# Side-chain changes in a minibinder against an XRE family regulator

The target was an XRE family transcriptional regulator from Alphaproteobacteria bacterium.

Target sequence: MTHHAALWAAVNRIAEINNISCSCLARKCKLDASTFNRSKHFSTCGQPRWITTETLAKVLIATHTSPIEFARILQDFLDKE

Starting minibinder sequence: SPPMTPEEAREEMREFLRDARELERGKSGSRRLRERVLARLERIFRFYSRNGLDFSEALFQAFLGAARVARRASQ

Computed backbone of the complex, before any changes:
């Protein structure tokens, strides 16, 4: 799994842990509801689009997830390879 | 505390990666060293997010290093 893919997978996992949809998570972060949609993982040209650090910070705050806890989720996705 | 400058953030990242590597090699690390390393990750991430910096490979590696350090602290 690429690092780009692992970041988005970890965000999706946080939504799953909190038993909410990605659009609900986006609204909790006061973001556009489509922010975490799979179509936003790549640009219109097909280039990887990384989650911004500002957006990630909003996700962690809204779900009461620490940066360290997020790092463990990332590690789990990469270690399963 | 005053906000970090970009140069200070790069130095914090270098120190973090050095200390995390020492802990991973099994060098006897104090509880204080592990806590310092984990606190540095949070400061670095806060700097990136407050300044709208892009996610970088260095930041990604810092998250992975912190996860390894935190796992050892729980043992």
């Amino acid at each position: 799994m690429t690092h780009h893919a692992a970041l988005w997978a970890a965000v999706n996992r946080i939504a799953e842990i909190n038993n909410i949809s990605c659009s609900c998570l986006a609204r909790k972060c006061k973001l556009d509801a489509s922010t975490f949609n799979r179509s936003k993982h790549f640009s219109t040209c097909g280039q990887p689009r990384w989650i911004t650090t500002e957006t990630l910070a909003k996700v962690l705050i809204a779900t009461h997830t620490s940066p360290i806890e997020f790092a463990r989720i990332l590690q789990d996705f990469l270690d399963k390879e | 505390s005053p906000p970090m400058t970009p140069e200070e953030a790069r130095e914090e990242m270098r120190e973090f990666l050095r200390d995390a590597r020492e802990l991973e090699r099994g060098k006897s690390g104090s509880r204080r060293l592990r806590e310092r390393v984990l606190a540095r990750l949070e400061r670095i991430f806060r700097f990136y997010s407050r300044n709208g910096l892009d996610f970088s490979e260095a930041l990604f590696q810092a998250f992975l290093g912190a996860a390894r350090v935190a796992r050892r602290a729980s043992q």

All structures described here were computer models of the binder with its target, and all binding outcomes were predicted from those models rather than measured.

## Helix 2, helix 3 and the loop between them

The first variant made the changes G52H, L53Q and F60H in the starting binder, and its predicted binding was far weaker. In the starting design, which served as the template, loop residue G52 only grazed target T53, while its neighbor L53 formed a backbone hydrogen bond with that threonine. F60, on binder helix 3, rested against target H3, L7, L74 and L78, a largely nonpolar patch well suited to a phenyl ring. Histidine is more polar and may have matched those leucines poorly. However, the variant could not be placed reliably on the target, and the effects of the three changes could not be separated.

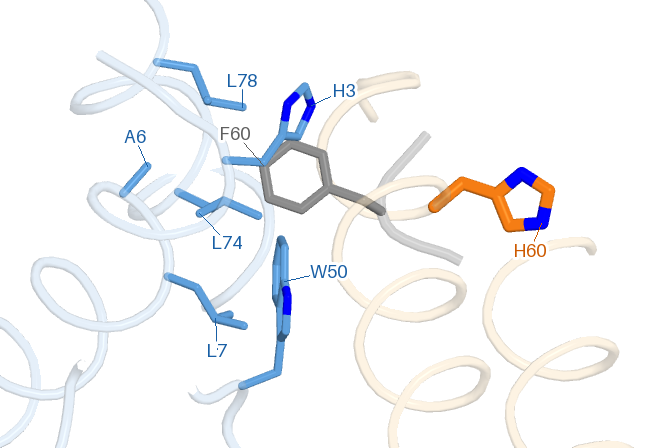
Binder change F60H, with the old side chain in gray, the new one in orange, and target H3, A6, L7, W50, L74 and L78 in blue. Throughout, dashed lines are the polar contacts of just the one model drawn; the text follows the consensus of the predictions, so the two can differ.

Pairing L53Q with F60L also left the binder far behind the template in the prediction. No dependable binding arrangement emerged, even though leucine kept position 60 hydrophobic. A leucine may have been too small to replace the broad face of the ring. Alternatively, L53Q, shared with the previous variant, may have disturbed the loop and its hydrogen bond to target T53.

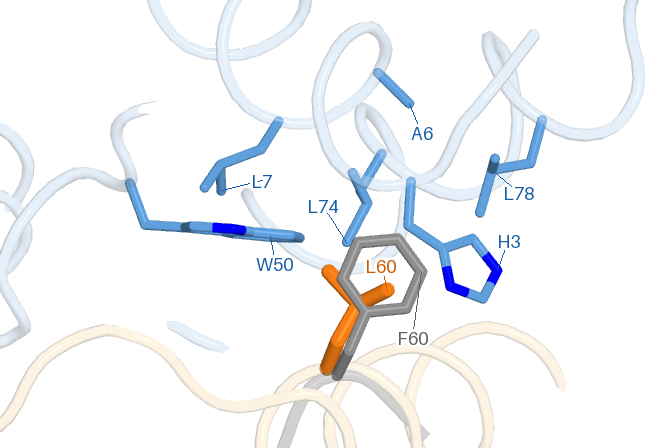
Binder change F60L beside target H3, A6, L7, W50, L74 and L78.

The single change Y48V made predicted binding much weaker. Y48, on binder helix 2, had both leaned against target T53 and formed a backbone hydrogen bond with it. With valine, the position of the binder became uncertain. Valine is short, branches close to the backbone and is less favorable in a helix, so it could have removed the packing and distorted the hydrogen bond together.

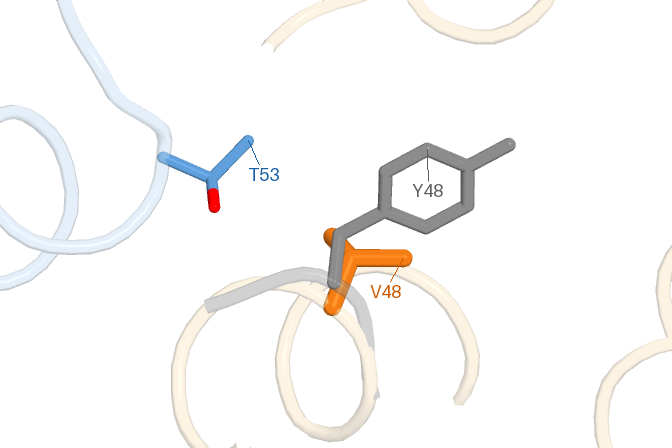
Binder change Y48V next to target T53.

A variant carrying Y48Q and A70Y came out behind in the prediction. It too lacked a well-defined complex. Glutamine has more reach than valine but offered no ring to lay against target T53. On binder helix 3, A70 had only brushed target I68 and R72, and tyrosine added considerable bulk there. Both replacements of Y48 were consistent with a preference for the aromatic side chain, although A70Y could have contributed here.

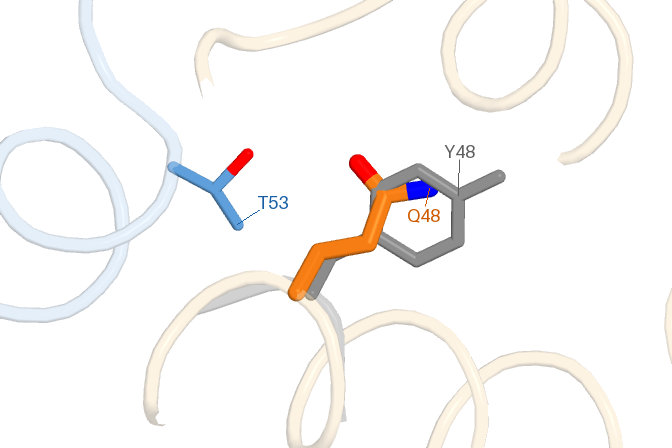
Binder change Y48Q, shown with target T53.

With F55M, F60I and F63Q together, predicted binding fell sharply. In the template, loop residue F55 lay against target L7, W50, T53 and L56, F60 covered the adjoining leucine-rich patch, and F63 on helix 3 met target P67, F70 and A71. The variant exchanged these rings for a flexible chain, a branched chain and a polar amide, and it could not be docked with confidence. A broad loss of hydrophobic fit was the likely cause. The starting design remained the template.

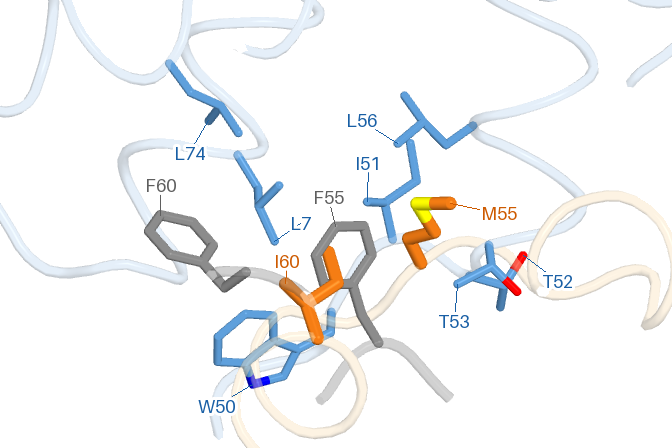
Binder changes F55M and F60I, with the variant superimposed on the template's pose near target L7, W50, I51, T52, T53, L56 and L74.

## Helix 1 and the aromatic face

D19E strengthened predicted binding, and this variant became the template. Position 19 lay on binder helix 1, where neither aspartate nor glutamate kept up any contact with the target. Elsewhere, binder F45 gained packing against target P67. Glutamate carries the same charge as aspartate but is more favorable in a helix, so it may have steadied the binder's fold. The contacts alone did not establish the cause.

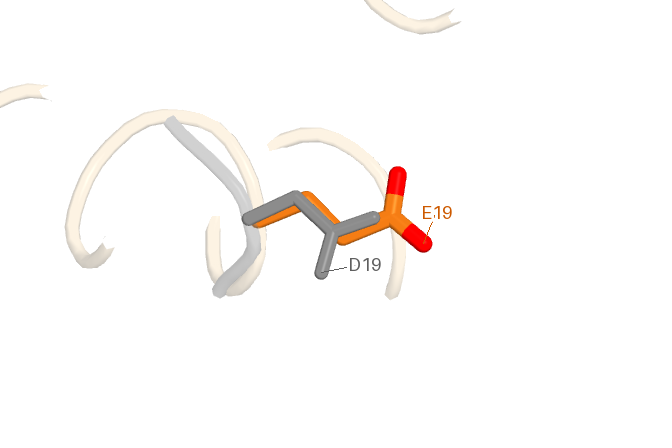
Binder change D19E, with no target residue near enough to be drawn.

Introducing F45M and F55H put the next variant far behind this template in the prediction. F45 had extended from helix 2 across target T53, L56, A57, L60 and P67, while F55 shared target T53 and L56 and also reached L7 and W50. The variant yielded no trustworthy complex. Methionine lacks a flat ring and histidine is more polar than phenylalanine, so either could have spoiled the fit to this mostly nonpolar surface.

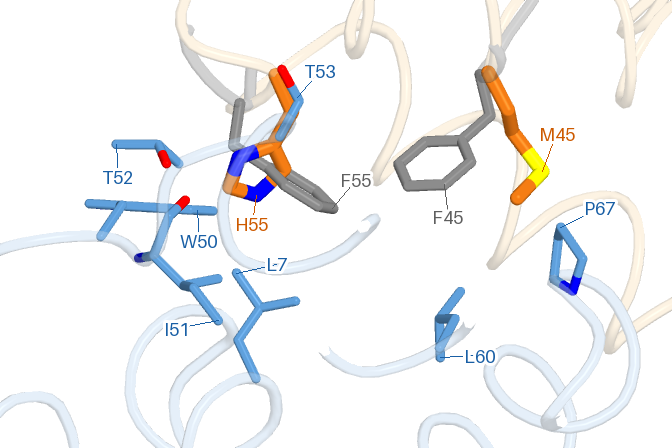
Binder changes F45M and F55H, with the variant overlaid on the template's pose beside target L7, W50, I51, T52, T53, L60 and P67.

## Helix 3 and its flanking loops

The combination of S56N, A70S and R72L gave much stronger predicted binding. Binder A70 had only skimmed target I68, whereas S70 formed a hydrogen bond with target R72. In the loop before helix 3, N56 lightly touched target W50, where serine had made no lasting contact. Binder position 72 had no steady contact as either arginine or leucine. In addition, binder A67 gained packing against target R72, and binder R71 lost a salt bridge to target D79.

The small hydroxyl group at position 70 plausibly helped by giving the target's arginine a polar partner, but its effect was not isolated. All three changes joined D19E in the template.

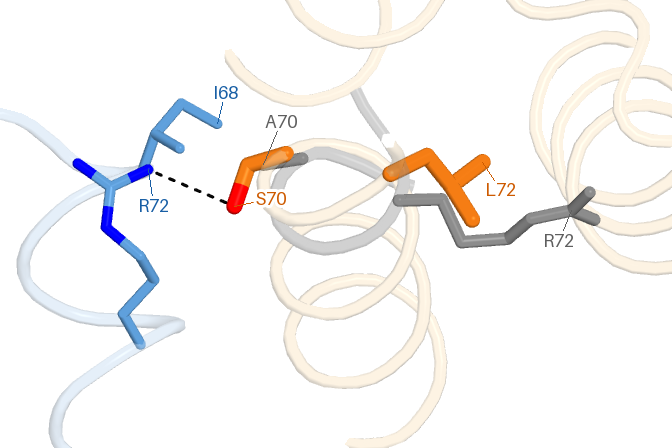
Binder changes A70S and R72L, shown with the target's I68 and R72.

F60A, made alone, greatly weakened predicted binding. In this template, the ring contacted target H3, L7, W50, L74 and L78. Once it was trimmed to a methyl group, the binder could no longer be positioned reliably. Because nothing else had changed, this variant showed that the prediction depended on F60 itself, probably because its ring buried nonpolar surface that alanine could not reach.

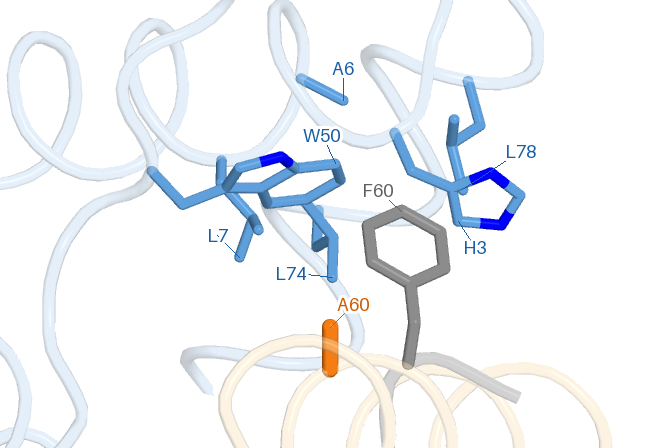
Binder change F60A among target H3, A6, L7, W50, L74 and L78.

When E42L and S49A accompanied F60A, the variant again finished far behind in the prediction. On binder helix 2, E42 had lain against target P67 and I68, and S49 against target T53. The variant had no convincing bound arrangement from which to read new contacts. Making these positions less polar evidently did not compensate for the missing ring, and their own effects remained hidden.

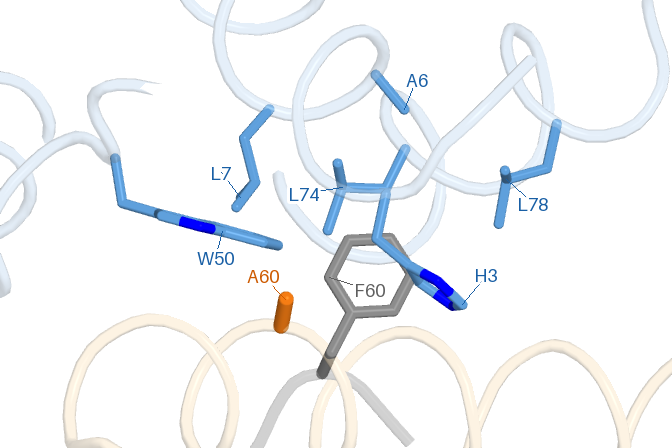
The F60A change of this variant, with target H3, A6, L7, W50, L74 and L78.

Another single change, F63I, led to far weaker predicted binding. F63 had fitted against target P67, F70 and A71, and with isoleucine the complex was poorly defined. Since isoleucine is also strongly hydrophobic, the result suggested that this site required the length or flat shape of phenylalanine as well as its nonpolar character.

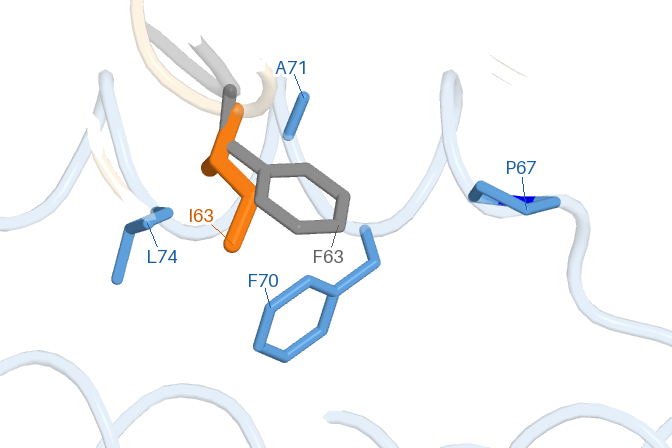
Binder change F63I, with the variant placed onto the template's pose near target P67, F70, A71 and L74.

The variant with L38A and F60V trailed the template in the prediction and was not carried forward. On helix 2, A38 still contacted target I68, as leucine had. V60 kept target H3 and W50 but no longer reached L7, L74 or L78. Other contacts shifted as well: binder L41 met target P67 as binder F45 lost it, binder S70 met target I68, and binder R71 formed a hydrogen bond to the backbone of target R72. Uncovering the target's leucines was a likely cost, consistent with the other replacements of F60, though L38A could have played a part.

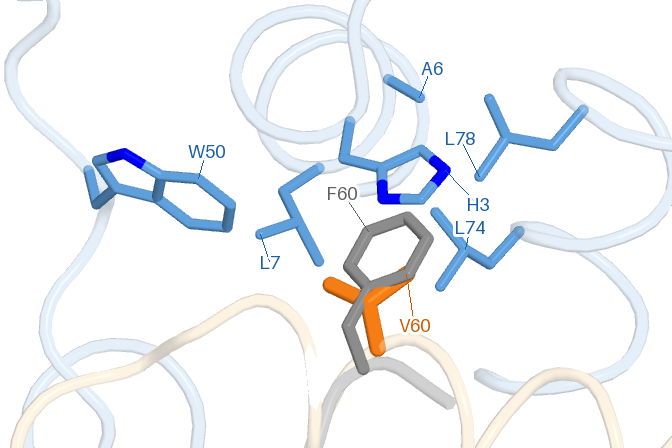
Binder change F60V, shown with target H3, A6, L7, W50, L74 and L78.

## The rim of the interface and positions beyond it

Together, A9N and A58E brought the binder out ahead in the prediction. Neither position 9 on helix 1 nor position 58 on helix 3 made a persistent contact with the target, before or after the change. Both side chains became more polar, but the contacts offered no explanation for the gain. The pair was carried into the template.

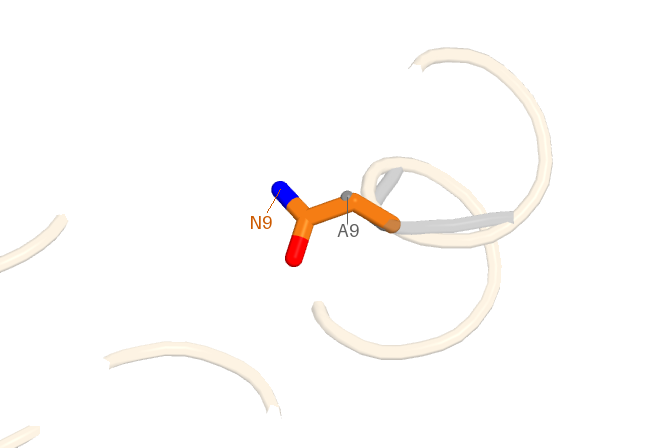
Binder change A9N, with no target residue close enough to appear.

Predicted binding with S49A, N56S and S70A was weaker than with the updated template. A49 preserved the packing against target T53. The other two changes restored starting residues: S56 lost the light touch on target W50, and A70 gave up hydrogen bonding to target R72, merely grazing it and target I68. Binder R71 also changed partners, exchanging a salt bridge with target D76 for one with D79 and losing its close contact with the like-charged target R72. The result supported a useful role for the S70 hydroxyl, again without isolating it.

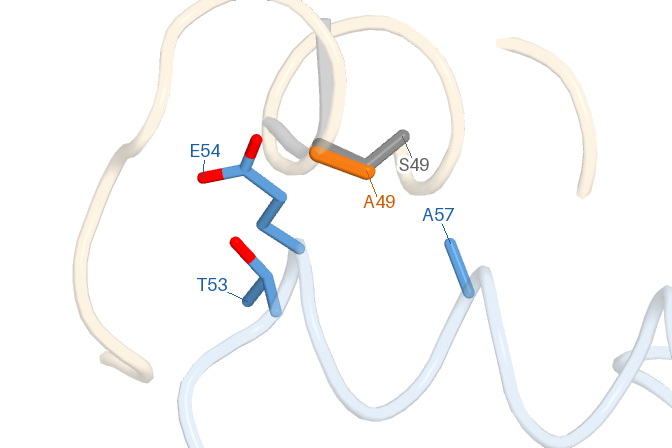
Binder change S49A near target T53, E54 and A57.

## Along the binding face of helix 3

A variant combining F60A, A67L and R71Y came out far behind in the prediction. A60 made only glancing contact with target H3 and L74. L67 kept alanine's partners, target A71, R72 and Q75. Y71 had no steady contact, whereas binder R71 had formed a hydrogen bond with target Q75 and a salt bridge with target D76, despite lying against the positive charge of target R72.

The binder's loop gained contacts, with L53 and F55 forming backbone-to-backbone hydrogen bonds to target T53 and I51, respectively, and D54 meeting target W50. Meanwhile, binder L41 lost target I68, and binder E42 and F45 lost target P67. F60A had been very costly by itself, so any further penalty from the other changes could not be judged.

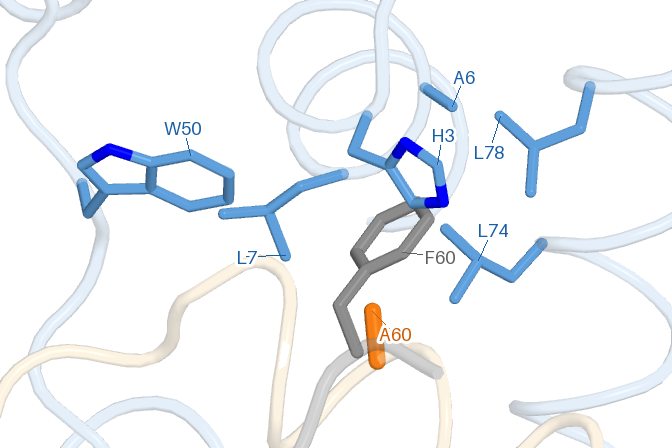
This variant's F60A change, alongside target H3, A6, L7, W50, L74 and L78.

A67G with S74E left predicted binding essentially unchanged. Without its methyl group, binder position 67 only brushed target A71, R72 and Q75. Near the binder's C terminus, E74 formed a salt bridge with target R72, where serine had made no stable contact. Binder R68 also gained packing against target Q75, and binder S70 against target R72. These gains may have offset the reduced packing and added flexibility of glycine, or both changes may have mattered little. The template was retained.

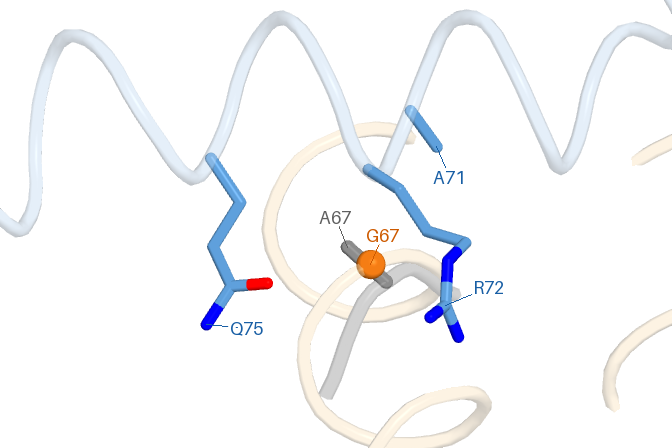
Binder change A67G beside target A71, R72 and Q75.

## The interface as a whole

The best design overall carried A9N, D19E, S56N, A58E, A70S and R72L. Its predicted binding was far stronger than that of the starting design, and its interface was modeled with confidence.

Final sequence: SPPMTPEENREEMREFLREARELERGKSGSRRLRERVLARLERIFRFYSRNGLDFNEELFQAFLGAARVSRLASQ

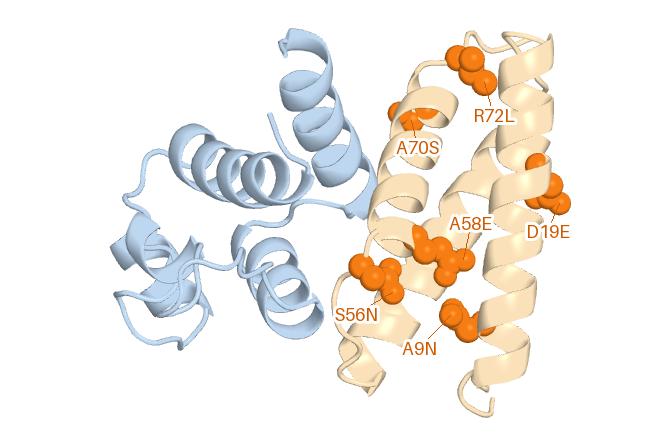
The complete final complex, with the target in pale blue, the binder in pale orange, and side chains that differ from the starting design as orange spheres.

The predictions favored a binder that kept a broad aromatic face. Binder F45 and F55 covered the surface around target T53 and L56, F60 spanned the patch around target L7, L74 and L78, and F63 met target P67, F70 and A71. Binder Y48 and L53 added backbone hydrogen bonds with target T53, while L38, L41 and E42 lay against target I68. The evidence for large rings was clearest at positions 48, 60 and 63, where single changes were very costly. F45 and F55 were replaced only in combination with other changes.

At the rim, the favored designs had a small hydrogen-bonding serine at binder position 70 facing target R72, and in the best design binder R71 reached target Q75 and D76, although neither residue was tested alone. Every predicted gain came from changes at the edge of the interface or away from it. What the predictions argued against was exchanging the central aromatic residues for smaller, branched or more polar ones: every variant that did so came out behind, even when the replacement was still hydrophobic.